A tyrosine on a beta strand marks this site on the PLAT domain-containing protein from Pseudoalteromonas. It shares the surface with charged residues, leucines and a loop tryptophan. The binder was a nanobody (VHH), numbered here sequentially along its chain rather than by an antibody scheme.

Target sequence: MNYITVAIALVTIPTSSDISLIFKNTASSSEHIVIDDQTEFQFLGSLSNGDKVFNYRRYFNGGLRASLRLVVIGVKHDLVGMYEINDWATHIDELCVYFDYPASTGNSICLESGRLPVQAWIDGALPTLFR

Starting nanobody: EVQLVESGGGLVQPGGSLRLSCAASGFTFSIRDMSWVRQAPGKGLEWIGRINSYGSTKYNPSLESLVTISRDNSKNTLYLQMNSLRAEDTATYYCAKVRGLDLYDLRYMDYWGQGTTVTVSS

Predicted starting complex, target first:
């Protein structure tokens, strides 16, 4: 259970700073991610393959709109990809990222053969992992 | 099951203040954007504002001077503080869970409370 709130309570500032710096340096290399004072992100934890998983939200249009992503950064600090999402994920375990969606519409994205899938079934949709 | 239950409504005199509460359950409240919306008698729905998981707010410009939204994630509770109330602020007040890209668009508020009624009258 590696929410930002839990991480702050369980992990000293250097570790939180390290994870934030990894995200900012790696994710900002993507044309699809903007990191500025309107950006919020949350480290969810690492999957068993070493992938670091982040919630991302950026407000724009005067704070009236937002872009939401699940961002995945590999063990070598490389951008694995991201999924477009409509709500932040709630938590992860060693294999899966979980969402507050009904199970019947897909509520998790799980490792398949050691990798997150190119297409995930969540929220009644099939978002694609993209860079 | 997602539930949102508003409370704290009632009769208040013009110029008065009131704090409304919204108790949330059935979802992970601490990571969700939340919103307040109101409906005056015989009128349409009016978005009041939203608050993100970290407490940052955005308000309807016409109401910004009258309202403050806050939250207590440890208690799964959303608040609306209203000050300098006027007769035109008489309405049913709803809290709502925000989903999607347009944070003021009522179509992207997927769960709503039952509402609590505020009457501003001498």
């Amino acid at each position: 259970m590696n929410y930002i709130t839990v991480a702050i309570a369980l992990v000293t500032i250097p570790t939180s700073s390290d994870i934030s710096l990894i995200f900012k340096n790696t994710a900002s290399s993507s044309e699809h991610i903007v990191i500025d004072d309107q950006t919020e992100f949350q480290f969810l934890g690492s999957l068993s393959n070493g992938d670091k998983v982040f919630n991302y939200r950026r407000y724009f249009n005067g704070g009236l709109r937002a872009s939401l992503r699940l961002v995945v950064i590999g063990v070598k600090h490389d951008l694995v990809g991201m999924y477009e999402i409509n709500d932040w994920a709630t938590h992860i375990d060693e294999l899966c990222v979980y969402f507050d969606y009904p199970a019947s519409t897909g509520n998790s994205i799980c490792l398949e053969s050691g990798r997150l899938p190119v297409q995930a079934w969540i929220d009644g949709a099939l978002p694609t992992l993209f860079r | 099951e997602v539930q949102l239950v508003e409370s704290g409504g009632g009769l208040v005199q013009p110029g008065g203040s009131l704090r409304l509460s919204c108790a949330a359950s059935g979802f992970t409240f601490s990571i969700r954007d939340m919103s307040w919306v109101r409906q005056a008698p015989g009128k349409g729905l009016e978005w009041i504002g939203r608050i993100n998981s970290y407490g940052s707010t955005k308000y309807n410009p016409s109401l910004e001077s009258l309202v403050t939204i806050s939250r207590d994630n440890s208690k799964n509770t959303l608040y609306l503080q209203m000050n300098s109330l006027r007769a035109e602020d008489t309405a049913t007040y709803y809290c709502a869970k925000v989903r999607g890209l347009d944070l003021y668009d009522l179509r992207y508020m997927d769960y709503w409370g039952q509402g609590t009624t505020v009457t501003v009258s001498s």

All structures and binding effects described here were predicted by computation; none was measured at the bench. Each mutant was built on, and compared with, the best design so far, called the reference. The first reference was the starting nanobody, which could not be placed reliably on the target.

## Mutant 1: D33K

D33K, a charge reversal in CDR1, was predicted to weaken binding. Neither version had a trustworthy pose, so no contact could explain the loss.

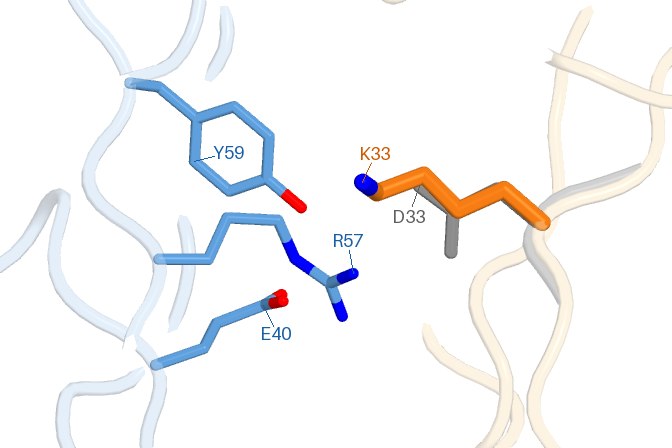
D33K near target Glu40, Arg57 and Tyr59, with the old binder laid onto the new pose, the old side chain gray, the new one orange and target residues blue. These views use one predicted model apiece and draw its polar contacts as dashes; the text counts only contacts that most of the models share.

## Mutant 2: D33G

Removing the same side chain with D33G was also predicted to be harmful. The pose remained uncertain, but losses with two such different replacements suggested that the aspartate itself was useful.

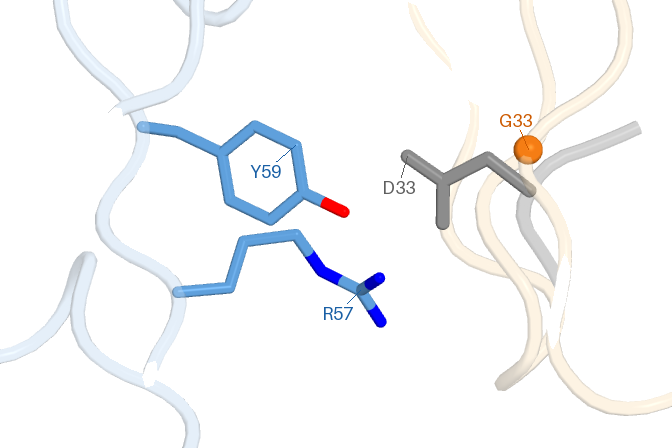
D33G beside target Arg57 and Tyr59.

## Mutant 3: I31L, R32T and L103G

I31L and R32T in CDR1, with L103G in CDR3, weakened predicted binding. They reshaped one hydrophobic side chain, removed a positive charge and deleted another hydrophobic side chain. With three changes and no reliable pose, the cost could not be assigned.

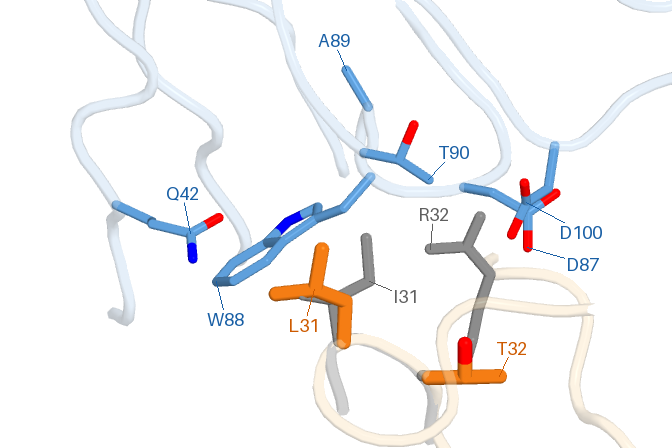
I31L and R32T with target Asp87, Trp88, Thr90 and Asp100.

## Mutant 4: G100F and Y104W

The CDR3 pair G100F and Y104W was predicted to be harmful. Both added aromatic bulk, and losing glycine may have restricted the loop, but the placement was too doubtful to say.

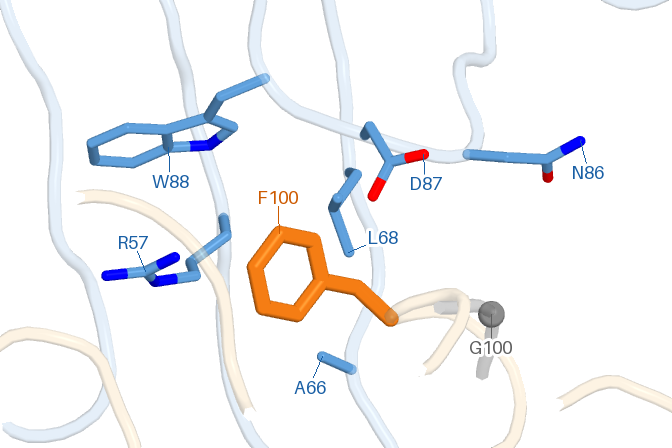
G100F among target Arg57, Ala66, Leu68 and Trp88.

## Mutant 5: I31F

Predicted binding weakened with I31F, which put an aromatic ring in place of a branched CDR1 side chain. Again there were no dependable contacts to interpret.

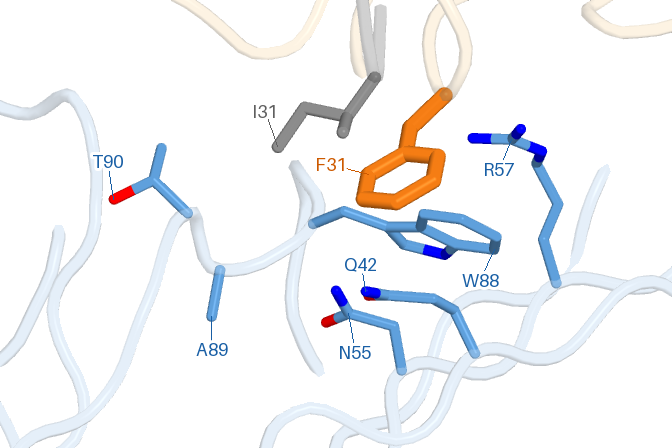
I31F near target Gln42, Arg57, Trp88 and Thr90.

## Mutant 6: N52Q

N52Q, which lengthened a CDR2 amide by one methylene, was predicted to be harmless but no help. The pose stayed unresolved, and the starting nanobody remained the reference.

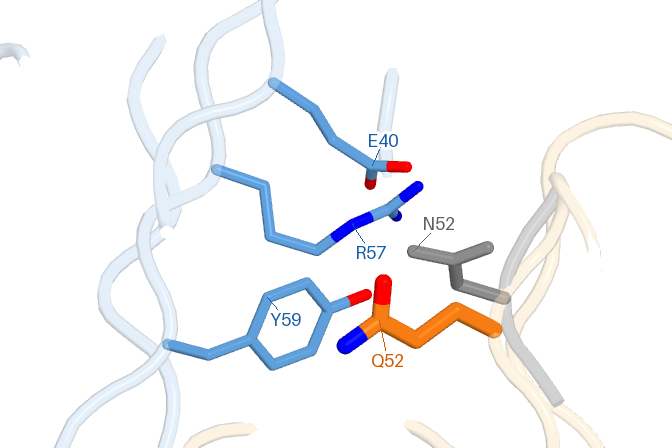
N52Q with target Glu40, Arg57 and Tyr59.

## Mutant 7: Y54F and K58A

Together, Y54F and K58A in CDR2 were predicted to strengthen binding. A credible pose emerged, with binder Phe54 lying against target Glu40 and binder Ala58 against target Gly63. Dropping a hydroxyl and a long charged side chain may have let CDR2 sit closer, though neither mutation was tested alone. Both were carried forward.

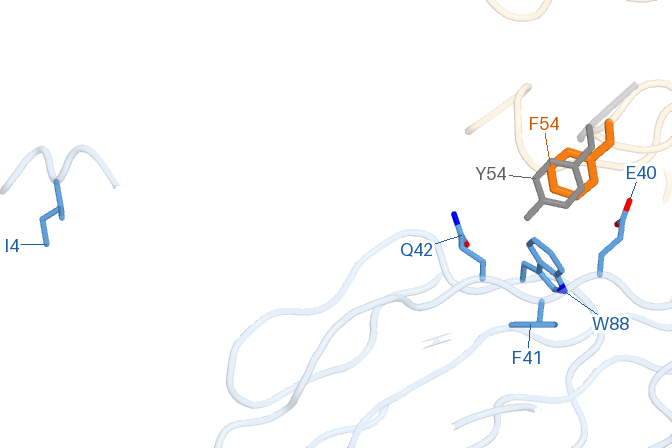
Y54F near target Glu40, Phe41, Gln42 and Trp88.

## Mutant 8: R32Y

R32Y in CDR1 left predicted binding about unchanged. The arginine had formed salt bridges with target Asp87 and Asp100 and a hydrogen bond to the Trp88 backbone; tyrosine kept only the packing against Asp87. Meanwhile binder Arg99 replaced binder Lys97 as a salt-bridge partner of Asp87. The contacts did not explain why these losses cost so little. The mutation was not kept.

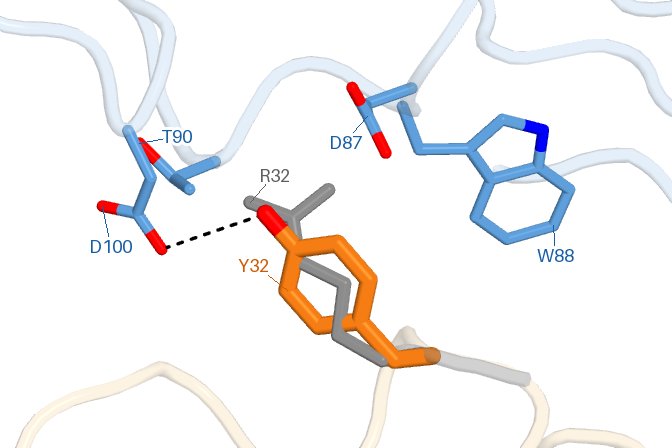
R32Y with target Asp87, Trp88, Thr90 and Asp100.

## Mutant 9: N52Y

N52Y was predicted to weaken binding severely. Binder Asn52 had nestled against target Glu40 and Tyr59, the strand tyrosine, and hydrogen-bonded to the glutamate. With the mutation, the nanobody no longer had a reliable pose. The ring was probably too large for that space.

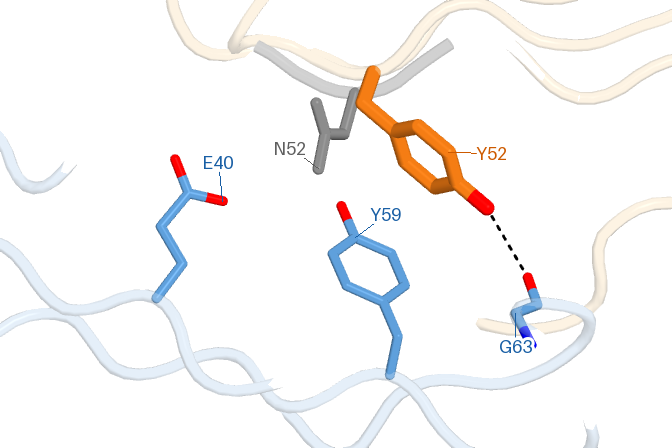
N52Y beside target Glu40, Tyr59 and Gly63.

## Mutant 10: R50L

R50L in CDR2 was predicted to be helpful. Arginine had rested on target Tyr59 and hydrogen-bonded to the Gly63 backbone, whereas leucine only grazed Gly63 and Leu64. The benefit may have arisen nearby: binder Ser53 gained a hydrogen bond to target Tyr59, and binder Phe54 gained packing against Thr39 and Tyr59. Although CDR1 lost some contacts, this mutant became the reference.

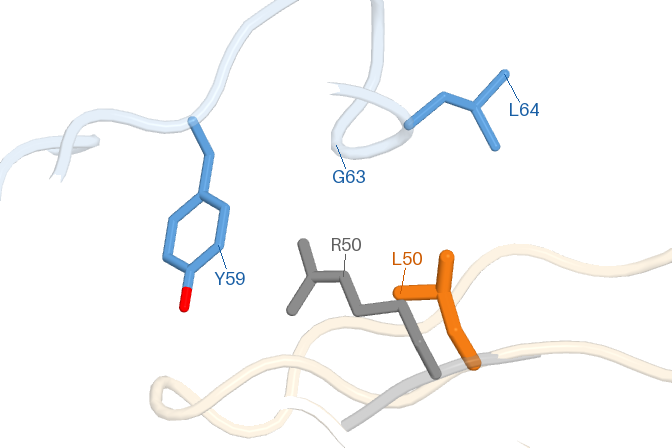
R50L with target Tyr59, Gly63 and Leu64.

## Mutant 11: R32Y with Leu50 present

On this new background, R32Y was predicted to be harmful. A salt bridge to target Asp87 gave way to glancing contact with Asp87 and Trp88, and binder Arg99 again took over from Lys97. Here the ring apparently found too little packing to repay the lost charge.

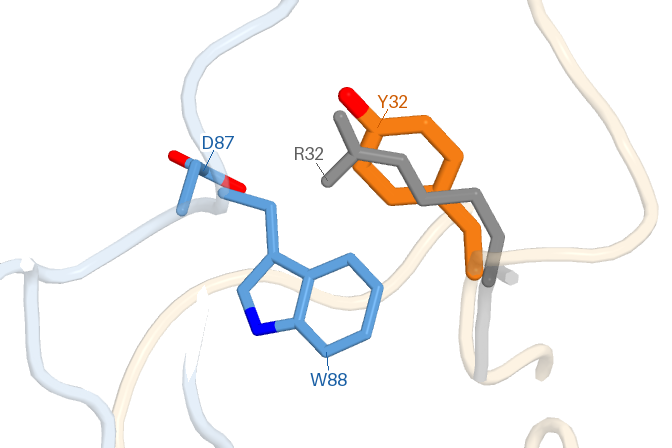
R32Y beside target Asp87 and Trp88.

## Mutant 12: F54M

F54M strengthened predicted binding and was retained. Methionine kept the ring's contacts with target Gln38, Glu40 and Tyr59 but not Thr39. In CDR3, Arg99 gained packing against target Tyr101, while Leu103 lost it against target Ala66. A flexible side chain may have fitted this partly polar surface better, although the contacts showed no obvious net gain.

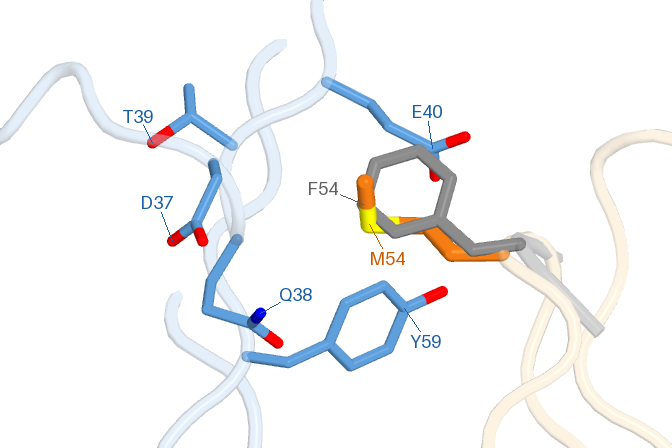
F54M near target Gln38, Thr39, Glu40 and Tyr59.

## Mutant 13: R32Y, L50R and N52S

The combination of R32Y, L50R and N52S was predicted to strengthen binding, and all three were carried forward. The pose shifted. In place of arginine's salt bridge, binder Tyr32 packed against target Asp87 and Asp100 and hydrogen-bonded to the latter. The restored Arg50 regained target Tyr59 and the Gly63 backbone. Binder Ser52 kept asparagine's packing against Tyr59 and added a hydrogen bond to target Glu40.

Elsewhere, binder Thr28 and Ile31 settled against target Thr90, and Met54 reached target Trp88, while binder Ile31 and Ser53 lost hydrogen bonds. The shift may explain why Tyr32 fitted here after failing to help alone, but no single mutation could be credited.

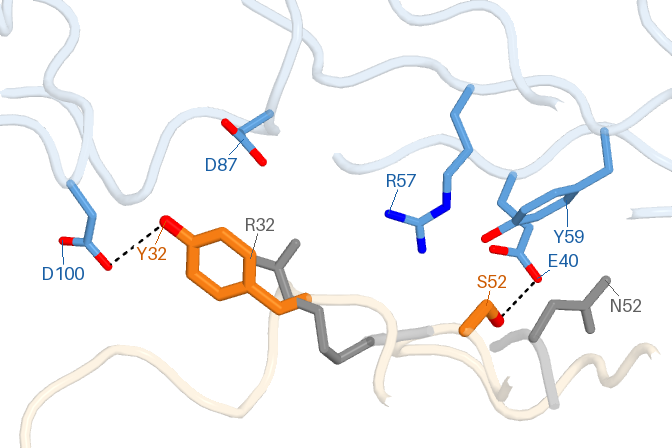
R32Y and N52S with target Glu40, Arg57, Tyr59, Asp87 and Asp100.

## Mutant 14: S56Y

S56Y in CDR2 was predicted to be very harmful. Serine's hydrogen bond to target Glu40 was replaced by ring packing, probably a poor trade beside a carboxylate. Binder Ile31 and Ser53 recovered hydrogen bonds, but Thr28 and Met54 lost their packing against target Thr90 and Trp88, respectively.

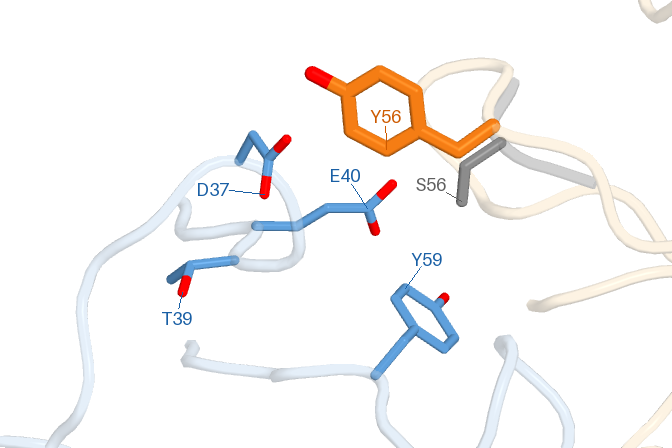
S56Y near target Asp37, Thr39, Glu40 and Tyr59.

## Mutant 15: D33I

Binding was predicted to weaken with D33I. Aspartate had both touched and hydrogen-bonded to target Tyr59; isoleucine leaned on target Arg57 instead. Binder Tyr32 and Ser56 also lost their hydrogen bonds. Like lysine and glycine, isoleucine lacks a side-chain acceptor for the tyrosine hydroxyl, a plausible reason why all three fared poorly.

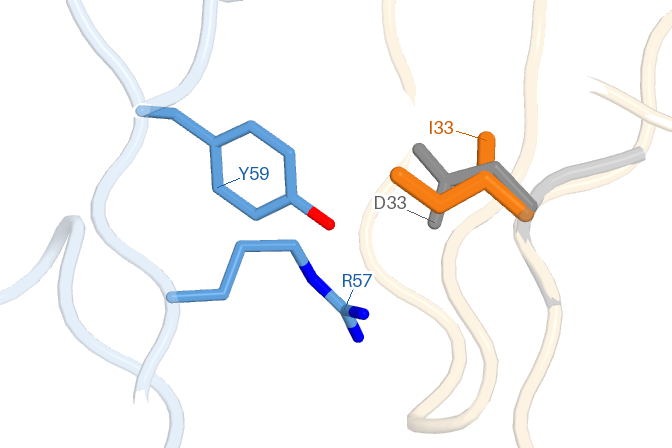
D33I beside target Arg57 and Tyr59.

## What the predictions favored

Mutant 13 was the best design overall, with a confidently modelled interface and far stronger predicted binding than the start. Its net mutations were R32Y, N52S, Y54M and K58A.

Final nanobody: EVQLVESGGGLVQPGGSLRLSCAASGFTFSIYDMSWVRQAPGKGLEWIGRISSMGSTAYNPSLESLVTISRDNSKNTLYLQMNSLRAEDTATYYCAKVRGLDLYDLRYMDYWGQGTTVTVSS

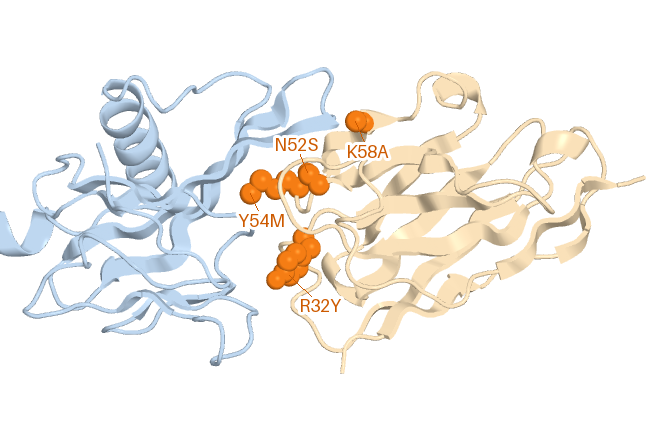
The final complex, with the target pale blue, the binder pale orange and side chains that differ from the start as orange spheres.

The predictions favored small polar side chains around target Glu40, Arg57 and Tyr59. Binder Asp33 hydrogen-bonded to Tyr59, Ser52 and Ser56 to Glu40, and Ser53 to Arg57. Alongside them, a flexible Met54 lay against target Glu40 and Trp88, and a small Ala58 against Gly63. Binder Arg50 spanned Tyr59 and Gly63, though leucine had been preferred on an earlier background.

In CDR1, Thr28 and Ile31 covered target Thr90, while Thr28 and Tyr32 offered hydrogen bonds to Asp100; the tyrosine was favored only alongside other changes. CDR3 supplied complementary charges, with Arg99 meeting target Asp87 and Asp123, and Asp102 meeting target Arg65. Binder Leu103, Tyr104 and framework Trp47 gathered around target Leu64, and binder Leu101 met Leu68. Both binder leucines also formed backbone hydrogen bonds with that strand. These CDR3 and framework roles came from the modelled pose and were not isolated by single mutations.

The predictions disfavored replacing binder Asp33, putting phenylalanine at position 31, and enlarging positions 100 and 104 together. Above all, they argued against a bulky ring at binder position 52 or 56, where small hydrogen-bonding side chains best suited target Glu40.